# Substitutions in a minibinder against a RidA family protein

Target, a RidA family protein from Halobacteria: MKPIEPAGHSPPVPISPGVTHDDLLFVSGQVPQEPDSGRILGDDVETQTEAVLENLESVLNEADASLDDVVKTQVFLADIADFDGMNEAYETIVPEPYPARSAVEVGGLVGDILVEIEAIAVVDRD

Starting binder: SLYILVVREVRELVVGGETYLVRFFVYRDEDAEDDEDAEYYAHGVVKNSKGKSVFTNYEYGPSVDEVVRKFLEDIERKIEENR

A model of the two together, with the target as the first chain:
Amino acid sequence: MKPIEPAGHSPPVPISPGVTHDDLLFVSGQVPQEPDSGRILGDDVETQTEAVLENLESVLNEADASLDDVVKTQVFLADIADFDGMNEAYETIVPEPYPARSAVEVGGLVGDILVEIEAIAVVDRD
Amino acid sequence: SLYILVVREVRELVVGGETYLVRFFVYRDEDAEDDEDAEYYAHGVVKNSKGKSVFTNYEYGPSVDEVVRKFLEDIERKIEENR
């Protein structure tokens, strides 16, 4: 197991931003927050999804990967009514072919956010 | 507290004869009443000439123009340092 961490920032909770095992990279759920103080980026799900996907890209880039290498995402929504807004932003940023995906409403997200996304990518072996 | 989106942009950047695309967003501090009191945050992705993202960058600044300038200058420096 090999942890992946964006330069200059360690999470304040007991997680690794990403972990590699063999040719798989597991990316922890990303949230729509800026790195210094954790303020929320955007007041709607479209903007927050863009921010989440940019934060995902940061972790992927530390493993020499990108959104092109992602094969699975899980989208957690505070409200399922935001599904279409999430998709609008998602299809703008996530390149085709799209990863396999689940999108669900959850009982709560940490930090009063509308969306959180985790991912699995395929990375180069050895 | 909250940052609100004020800029969405894709910009071409030529460094050392090679073309990069930079997709970035600028956010403004919602709590500031005047733009001159606001803090701005820029975050974005740098793609190489093959279309692959290679790194992300972020900056803080006192205006859209200043944060974008710093954000792009940092990107140019990072590209030059890795050449």

Every structure and binding outcome described here is computed, not measured.

## 1. F25H

The F25H variant's predicted engagement with the target intensifies relative to the starting design. Phe25, on the binder's second strand, lies against target Glu50 and Glu54. Histidine hydrogen-bonds to both, suggesting that a polar ring better suits this acidic helix. The variant becomes the template, the best design so far.

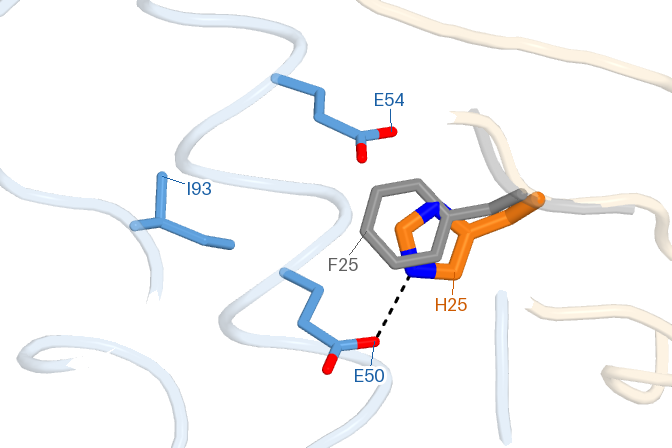
F25H beside target Glu50, Glu54 and Ile93, with the old side chain gray, the new one orange and target residues blue. Here and below, any dashes link polar atoms that lie close in one sampled model; the text goes by what most predictions agree on, which may be fewer bonds.

## 2. Y27L

The Y27L variant is expected to lose affinity for the target. Leucine preserves this second-strand contact with target Leu41, but binder Ser1 and Leu5 lose hold of target Ile40 and Thr47, respectively. The larger ring may seat the neighboring strand better, and Tyr27 stays.

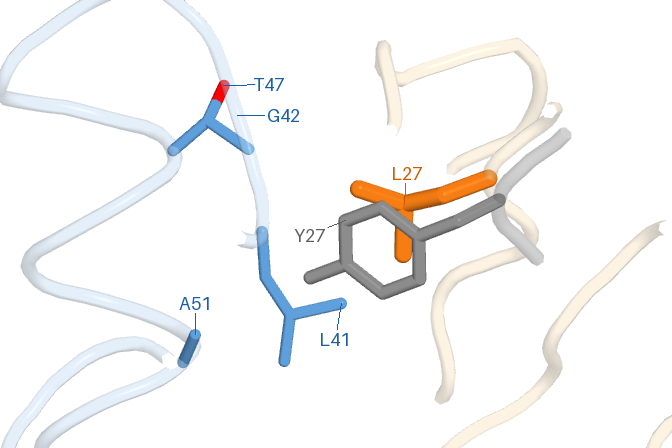
Y27L with target Leu41, Gly42, Thr47 and Ala51.

## 3. K52R

According to the prediction, the K52R variant binds about as well as the template. Arginine keeps this loop's salt bridge to target Asp69 and adds hydrogen bonds to target Ser66 and the Asp64 backbone. Contacts lost at target Pro35 and Asp36 may offset these gains. Lys52 is retained.

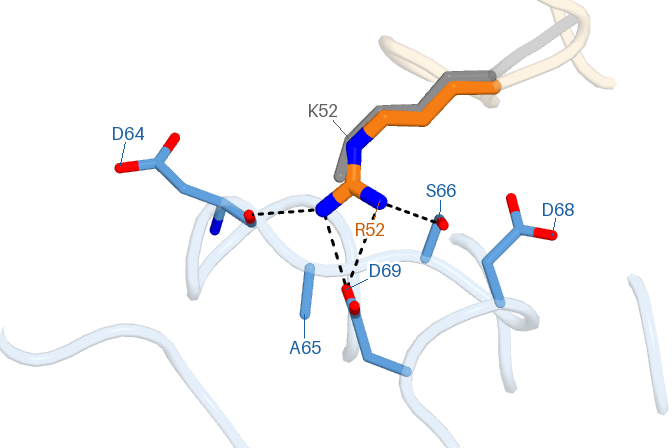
K52R near target Asp64, Ser66 and Asp69.

## 4. Y41E

With Y41E, modelled binding appears greatly diminished. Tyr41, on the binder's third strand, rests against target Glu34, Pro35 and Leu41. Glutamate gives up the proline and leucine contacts and brings a like charge close to Glu34. Lost packing and repulsion probably both contribute, and the template keeps tyrosine.

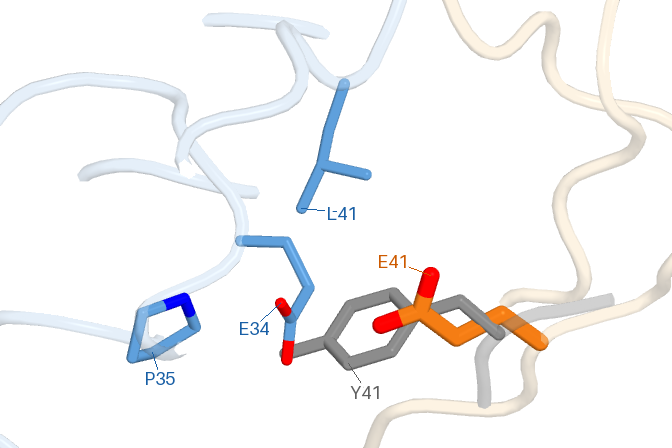
Y41E with target Glu34, Pro35 and Leu41.

## 5. S53Y

For S53Y, predicted binding is much lower. Ser53, in a binder loop, hydrogen-bonds to target Glu57 and Asn61, whereas the tyrosine variant cannot be placed reliably on the target. A bulky ring plausibly does not fit where the small hydroxyl sits. Serine stays.

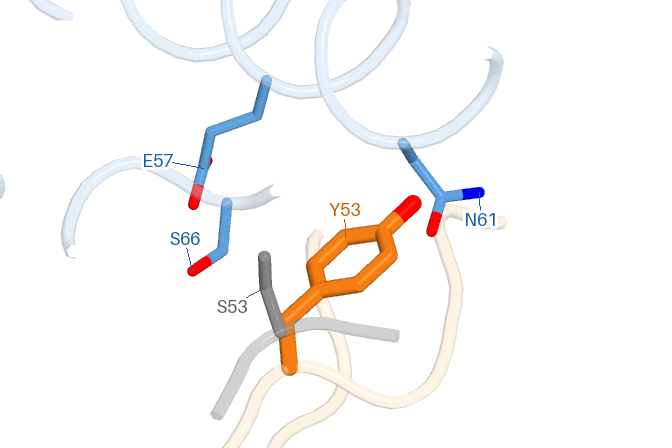
S53Y alongside target Glu57, Asn61 and Ser66.

## 6. E39D

For E39D, the computation gives essentially unaltered binding. Glu39, on the binder's third strand, has no consistent partner, while aspartate forms a salt bridge with target Arg39. Exposed ion pairs often contribute little because water competes for them, which may apply here. The substitution is not adopted.

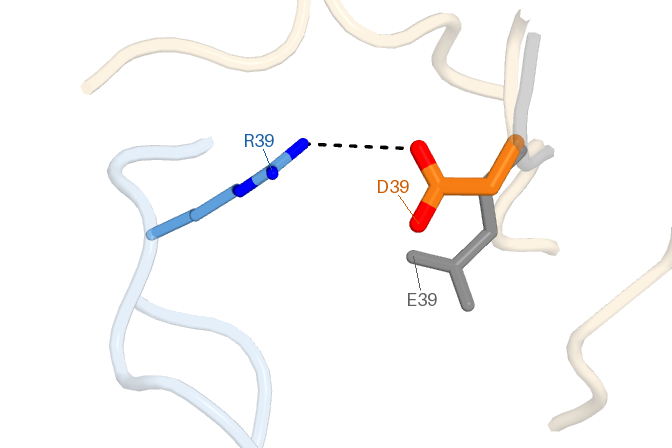
E39D and target Arg39.

## 7. I4E

The I4E variant's predicted engagement with the target fades. Ile4, on the binder's first strand, only grazes target Asp43, and glutamate finds no stable partner. Contacts with target Pro35 and Asp36 also disappear. Added negative charge may be unwelcome near an acidic surface, so Ile4 remains.

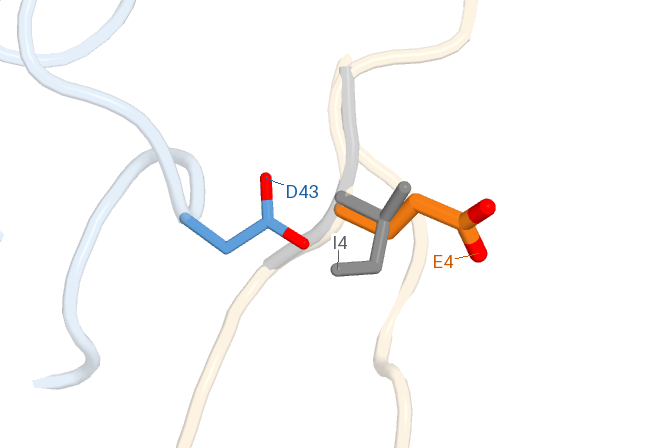
I4E and target Asp43.

## 8. Y3W, E30D and H43R

The variant combining Y3W, E30D and H43R is expected to gain affinity. On the first strand, Trp3 preserves tyrosine's packing against target Glu34, Arg39 and Leu41 and its backbone pairing with target Ile40 and Gly42, and adds a hydrogen bond to Glu34. The loop residue Asp30 brushes target Arg39, where glutamate had no regular contact.

On the third strand, His43 touches and hydrogen-bonds to target Glu54. Arginine forms a salt bridge there and reaches further, lying against target Leu41 and hydrogen-bonding to target Asn55 and the Ala51 backbone. Binder His25 meanwhile loses its bond to Glu54. The gain cannot be assigned to any one substitution, and all three enter the template.

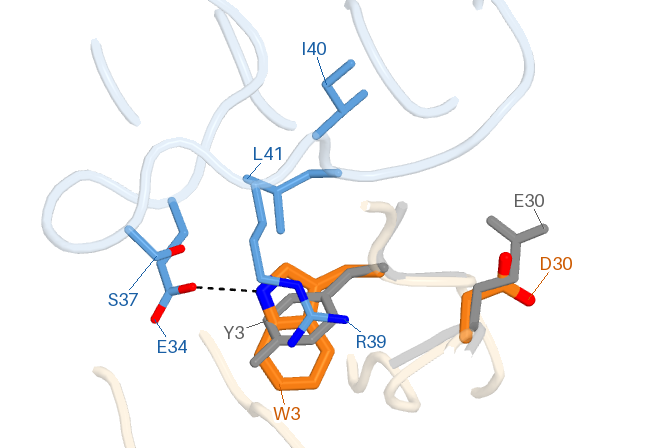
Y3W and E30D with target Glu34, Arg39, Ile40 and Leu41.

## 9. F55Y

According to the prediction, the F55Y variant binds worse than the template. Either ring on the fourth strand only skims target Asn61. Binder Gly44 and Ser53 lose hydrogen bonds to target Glu54 and Glu57, respectively, but the contacts do not show how the added hydroxyl causes this. Phe55 is kept.

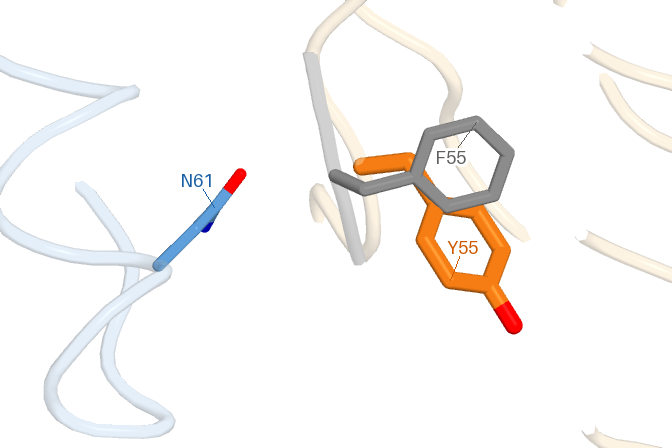
F55Y and target Asn61.

## 10. I4M

With I4M, modelled binding appears unaffected. Methionine makes fuller contact with target Asp43 than isoleucine does, but a nonpolar chain probably gains little against a carboxylate. The template is unchanged.

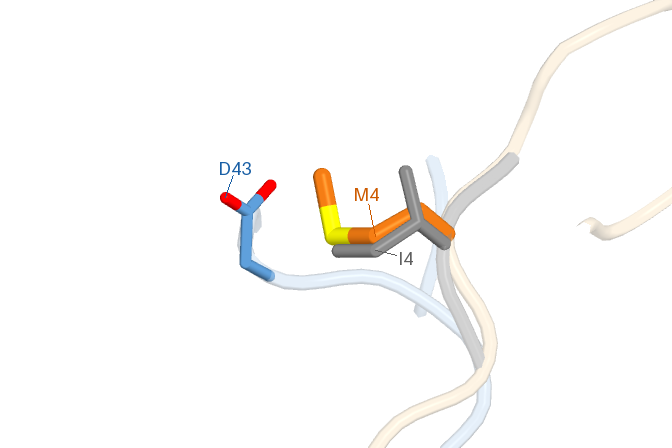
I4M and target Asp43.

## 11. G44Y

For G44Y, predicted binding is far lower. The backbone of Gly44, on the third strand, hydrogen-bonds to target Glu54. Tyrosine loses this bond without finding another partner, and the flanking Arg43 and Val45 lose packing against the target helix. Glycine probably permits the strand's close approach, and it stays.

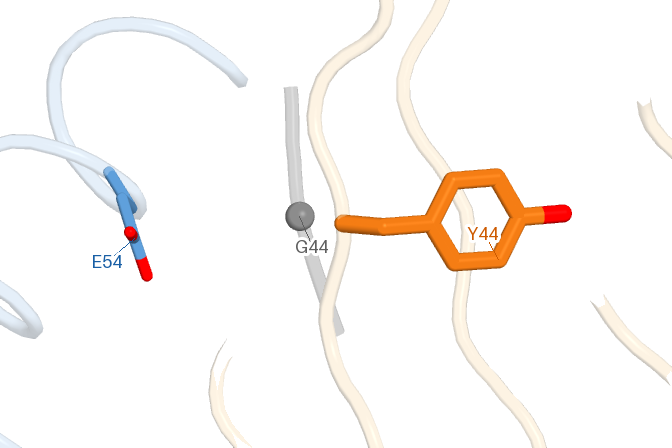
G44Y and target Glu54.

## 12. S1K, R8Y and R43A

For S1K, R8Y and R43A together, the computation gives much weaker binding. In the template, Ser1 hydrogen-bonds to target Arg39, while Arg8 and Arg43 form salt bridges with target Glu50 and Glu54, respectively. The variant has no dependable docked position. Removing these arginines is a plausible cause, though the individual effects are unresolved, and no substitution is kept.

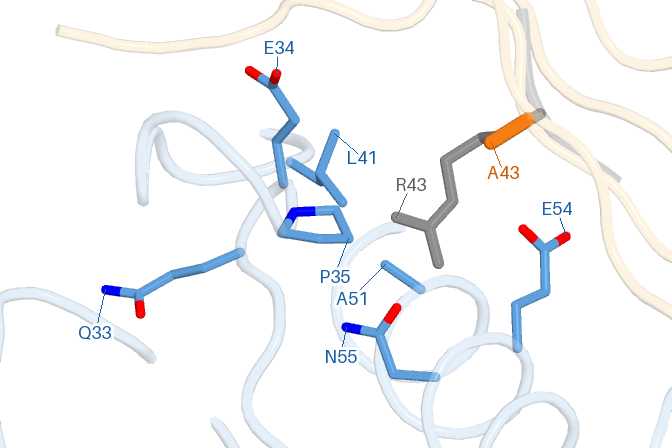
R43A amid target Glu34, Leu41, Ala51, Glu54 and Asn55.

## 13. K47F

The K47F variant's predicted engagement with the target intensifies. Neither lysine nor phenylalanine at this third-strand position makes lasting contact with the target, so the contacts do not explain the gain. An effect on the binder's own fold is possible, since phenylalanine favors β-strands. The variant becomes the template.

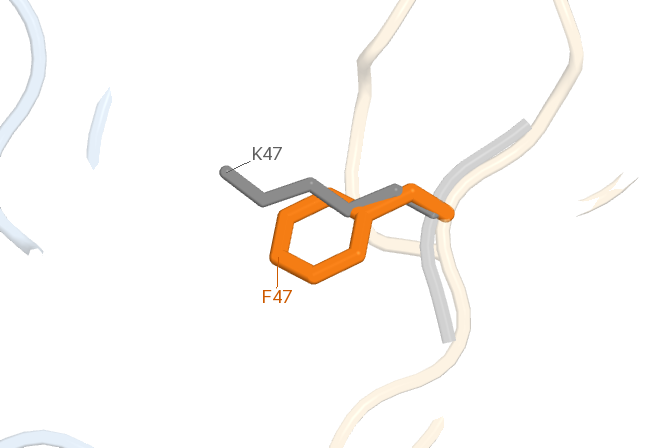
K47F, with no target residue near enough to draw.

## 14. L2I, R43E and N57Q

The variant combining L2I, R43E and N57Q is expected to lose affinity. Ile2 keeps leucine's contacts with target Ile40 and Gly42 and adds target Asp43, but loses a backbone hydrogen bond to target Arg39. Gln57, like asparagine, scarcely reaches target Glu54. Glu43 replaces arginine's salt bridge and hydrogen bonds with a like charge beside Glu54. This reversal is a likely contributor, although it is not isolated. The template stands.

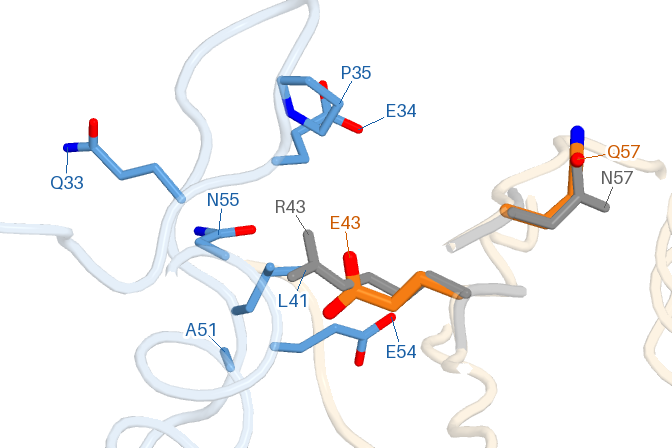
R43E and N57Q with target Leu41, Ala51, Glu54 and Asn55.

## 15. R23F, Y41F and R43Q

According to the prediction, the variant with R23F, Y41F and R43Q binds far worse than the template, and its placement is uncertain. In the template, Arg23 rests on target Ile93, Tyr41 on target Glu34 and Leu41, and Arg43 pairs with target Glu54. Losing positive charge against an acidic target may matter, but the substitutions cannot be separated. None is carried forward.

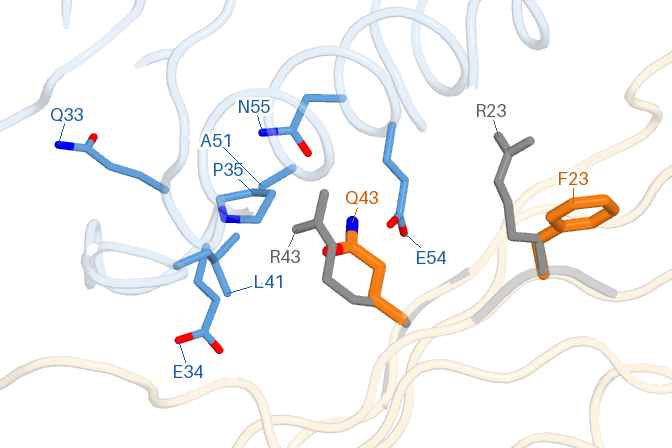
R43Q and R23F superposed on the template's pose, with target Leu41, Ala51, Glu54 and Asn55.

## 16. R43K

With R43K, modelled binding appears diminished. Of arginine's contacts, lysine retains only the hydrogen bond to target Asn55, and binder Gly44 also loses its bond to target Glu54. Charge alone seems insufficient: arginine's broad guanidinium group can engage several partners at once. Arg43 stays.

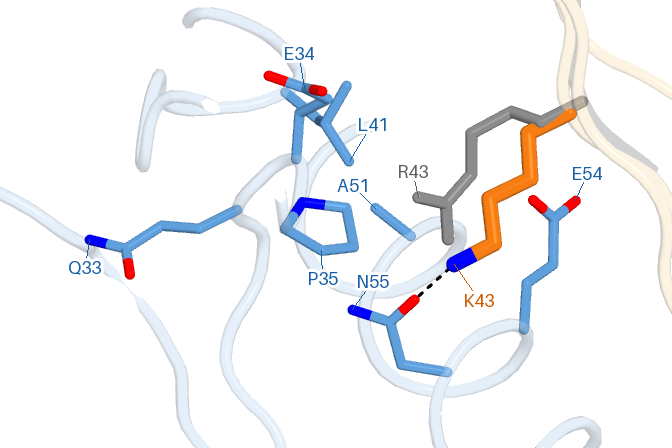
R43K amid target Leu41, Ala51, Glu54 and Asn55.

## 17. S53Q

For S53Q, predicted binding is much lower. Glutamine reaches target Ser66 and the Glu57 backbone but loses serine's hydrogen bond to target Asn61, and binder Lys52 loses its salt bridge to target Asp69. As with tyrosine, the larger side chain seems to fit this loop site poorly. Ser53 is retained.

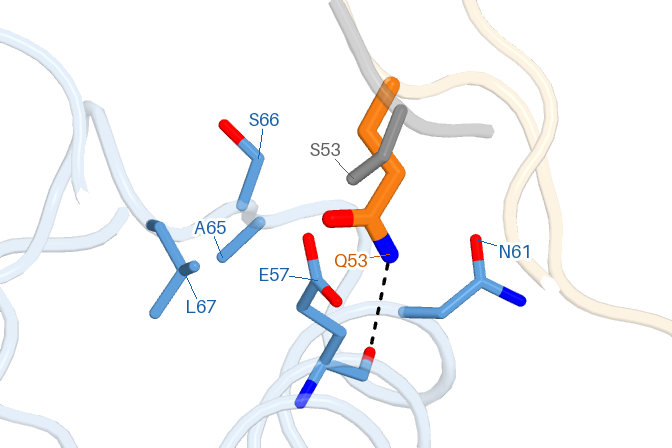
S53Q near target Glu57, Asn61 and Ser66.

## 18. R23K

For R23K, the computation gives far weaker binding. Lysine trades this second-strand contact with target Ile93 for a hydrogen bond to the target Thr92 backbone. The binder's Gly44 hydrogen bond and Lys52 salt bridge also disappear, suggesting that arginine helps position the wider interface. Arg23 stays.

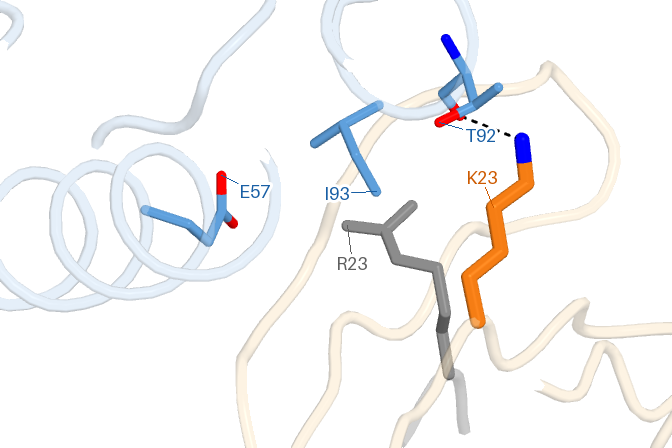
R23K with target Glu57, Thr92 and Ile93.

## Final design and target preferences

The best design is variant 13, carrying Y3W, F25H, E30D, H43R and K47F. It has a confidently modelled interface and is predicted to bind far better than the starting design.

Final binder: SLWILVVREVRELVVGGETYLVRFHVYRDDDAEDDEDAEYYARGVVFNSKGKSVFTNYEYGPSVDEVVRKFLEDIERKIEENR

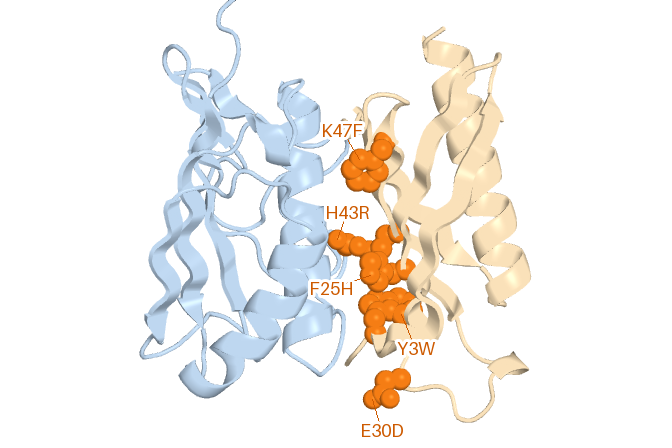
The final complex, with the target pale blue, the binder pale orange and side chains that differ from the start as orange spheres.

Against the target's acidic helix, the predictions favor basic or hydrogen-bonding binder residues: Arg8 and His25 at Glu50, and Arg43 at Glu54 and Asn55. Binder Arg23 covers target Ile93, and either lysine or arginine at position 52 pairs with target Asp69. Along the target loop from Glu34 to Gly42, they favor aromatic residues at binder positions 3, 27 and 41, with backbone pairing at position 3. Gly44 and Ser53 appear to need to stay small, and Phe47 is favored without a direct contact.

The predictions disfavor acidic side chains at binder positions 4 and 41 and probably 43, lysine in place of Arg23 or Arg43, tyrosine at 55, and added bulk at 44 or 53.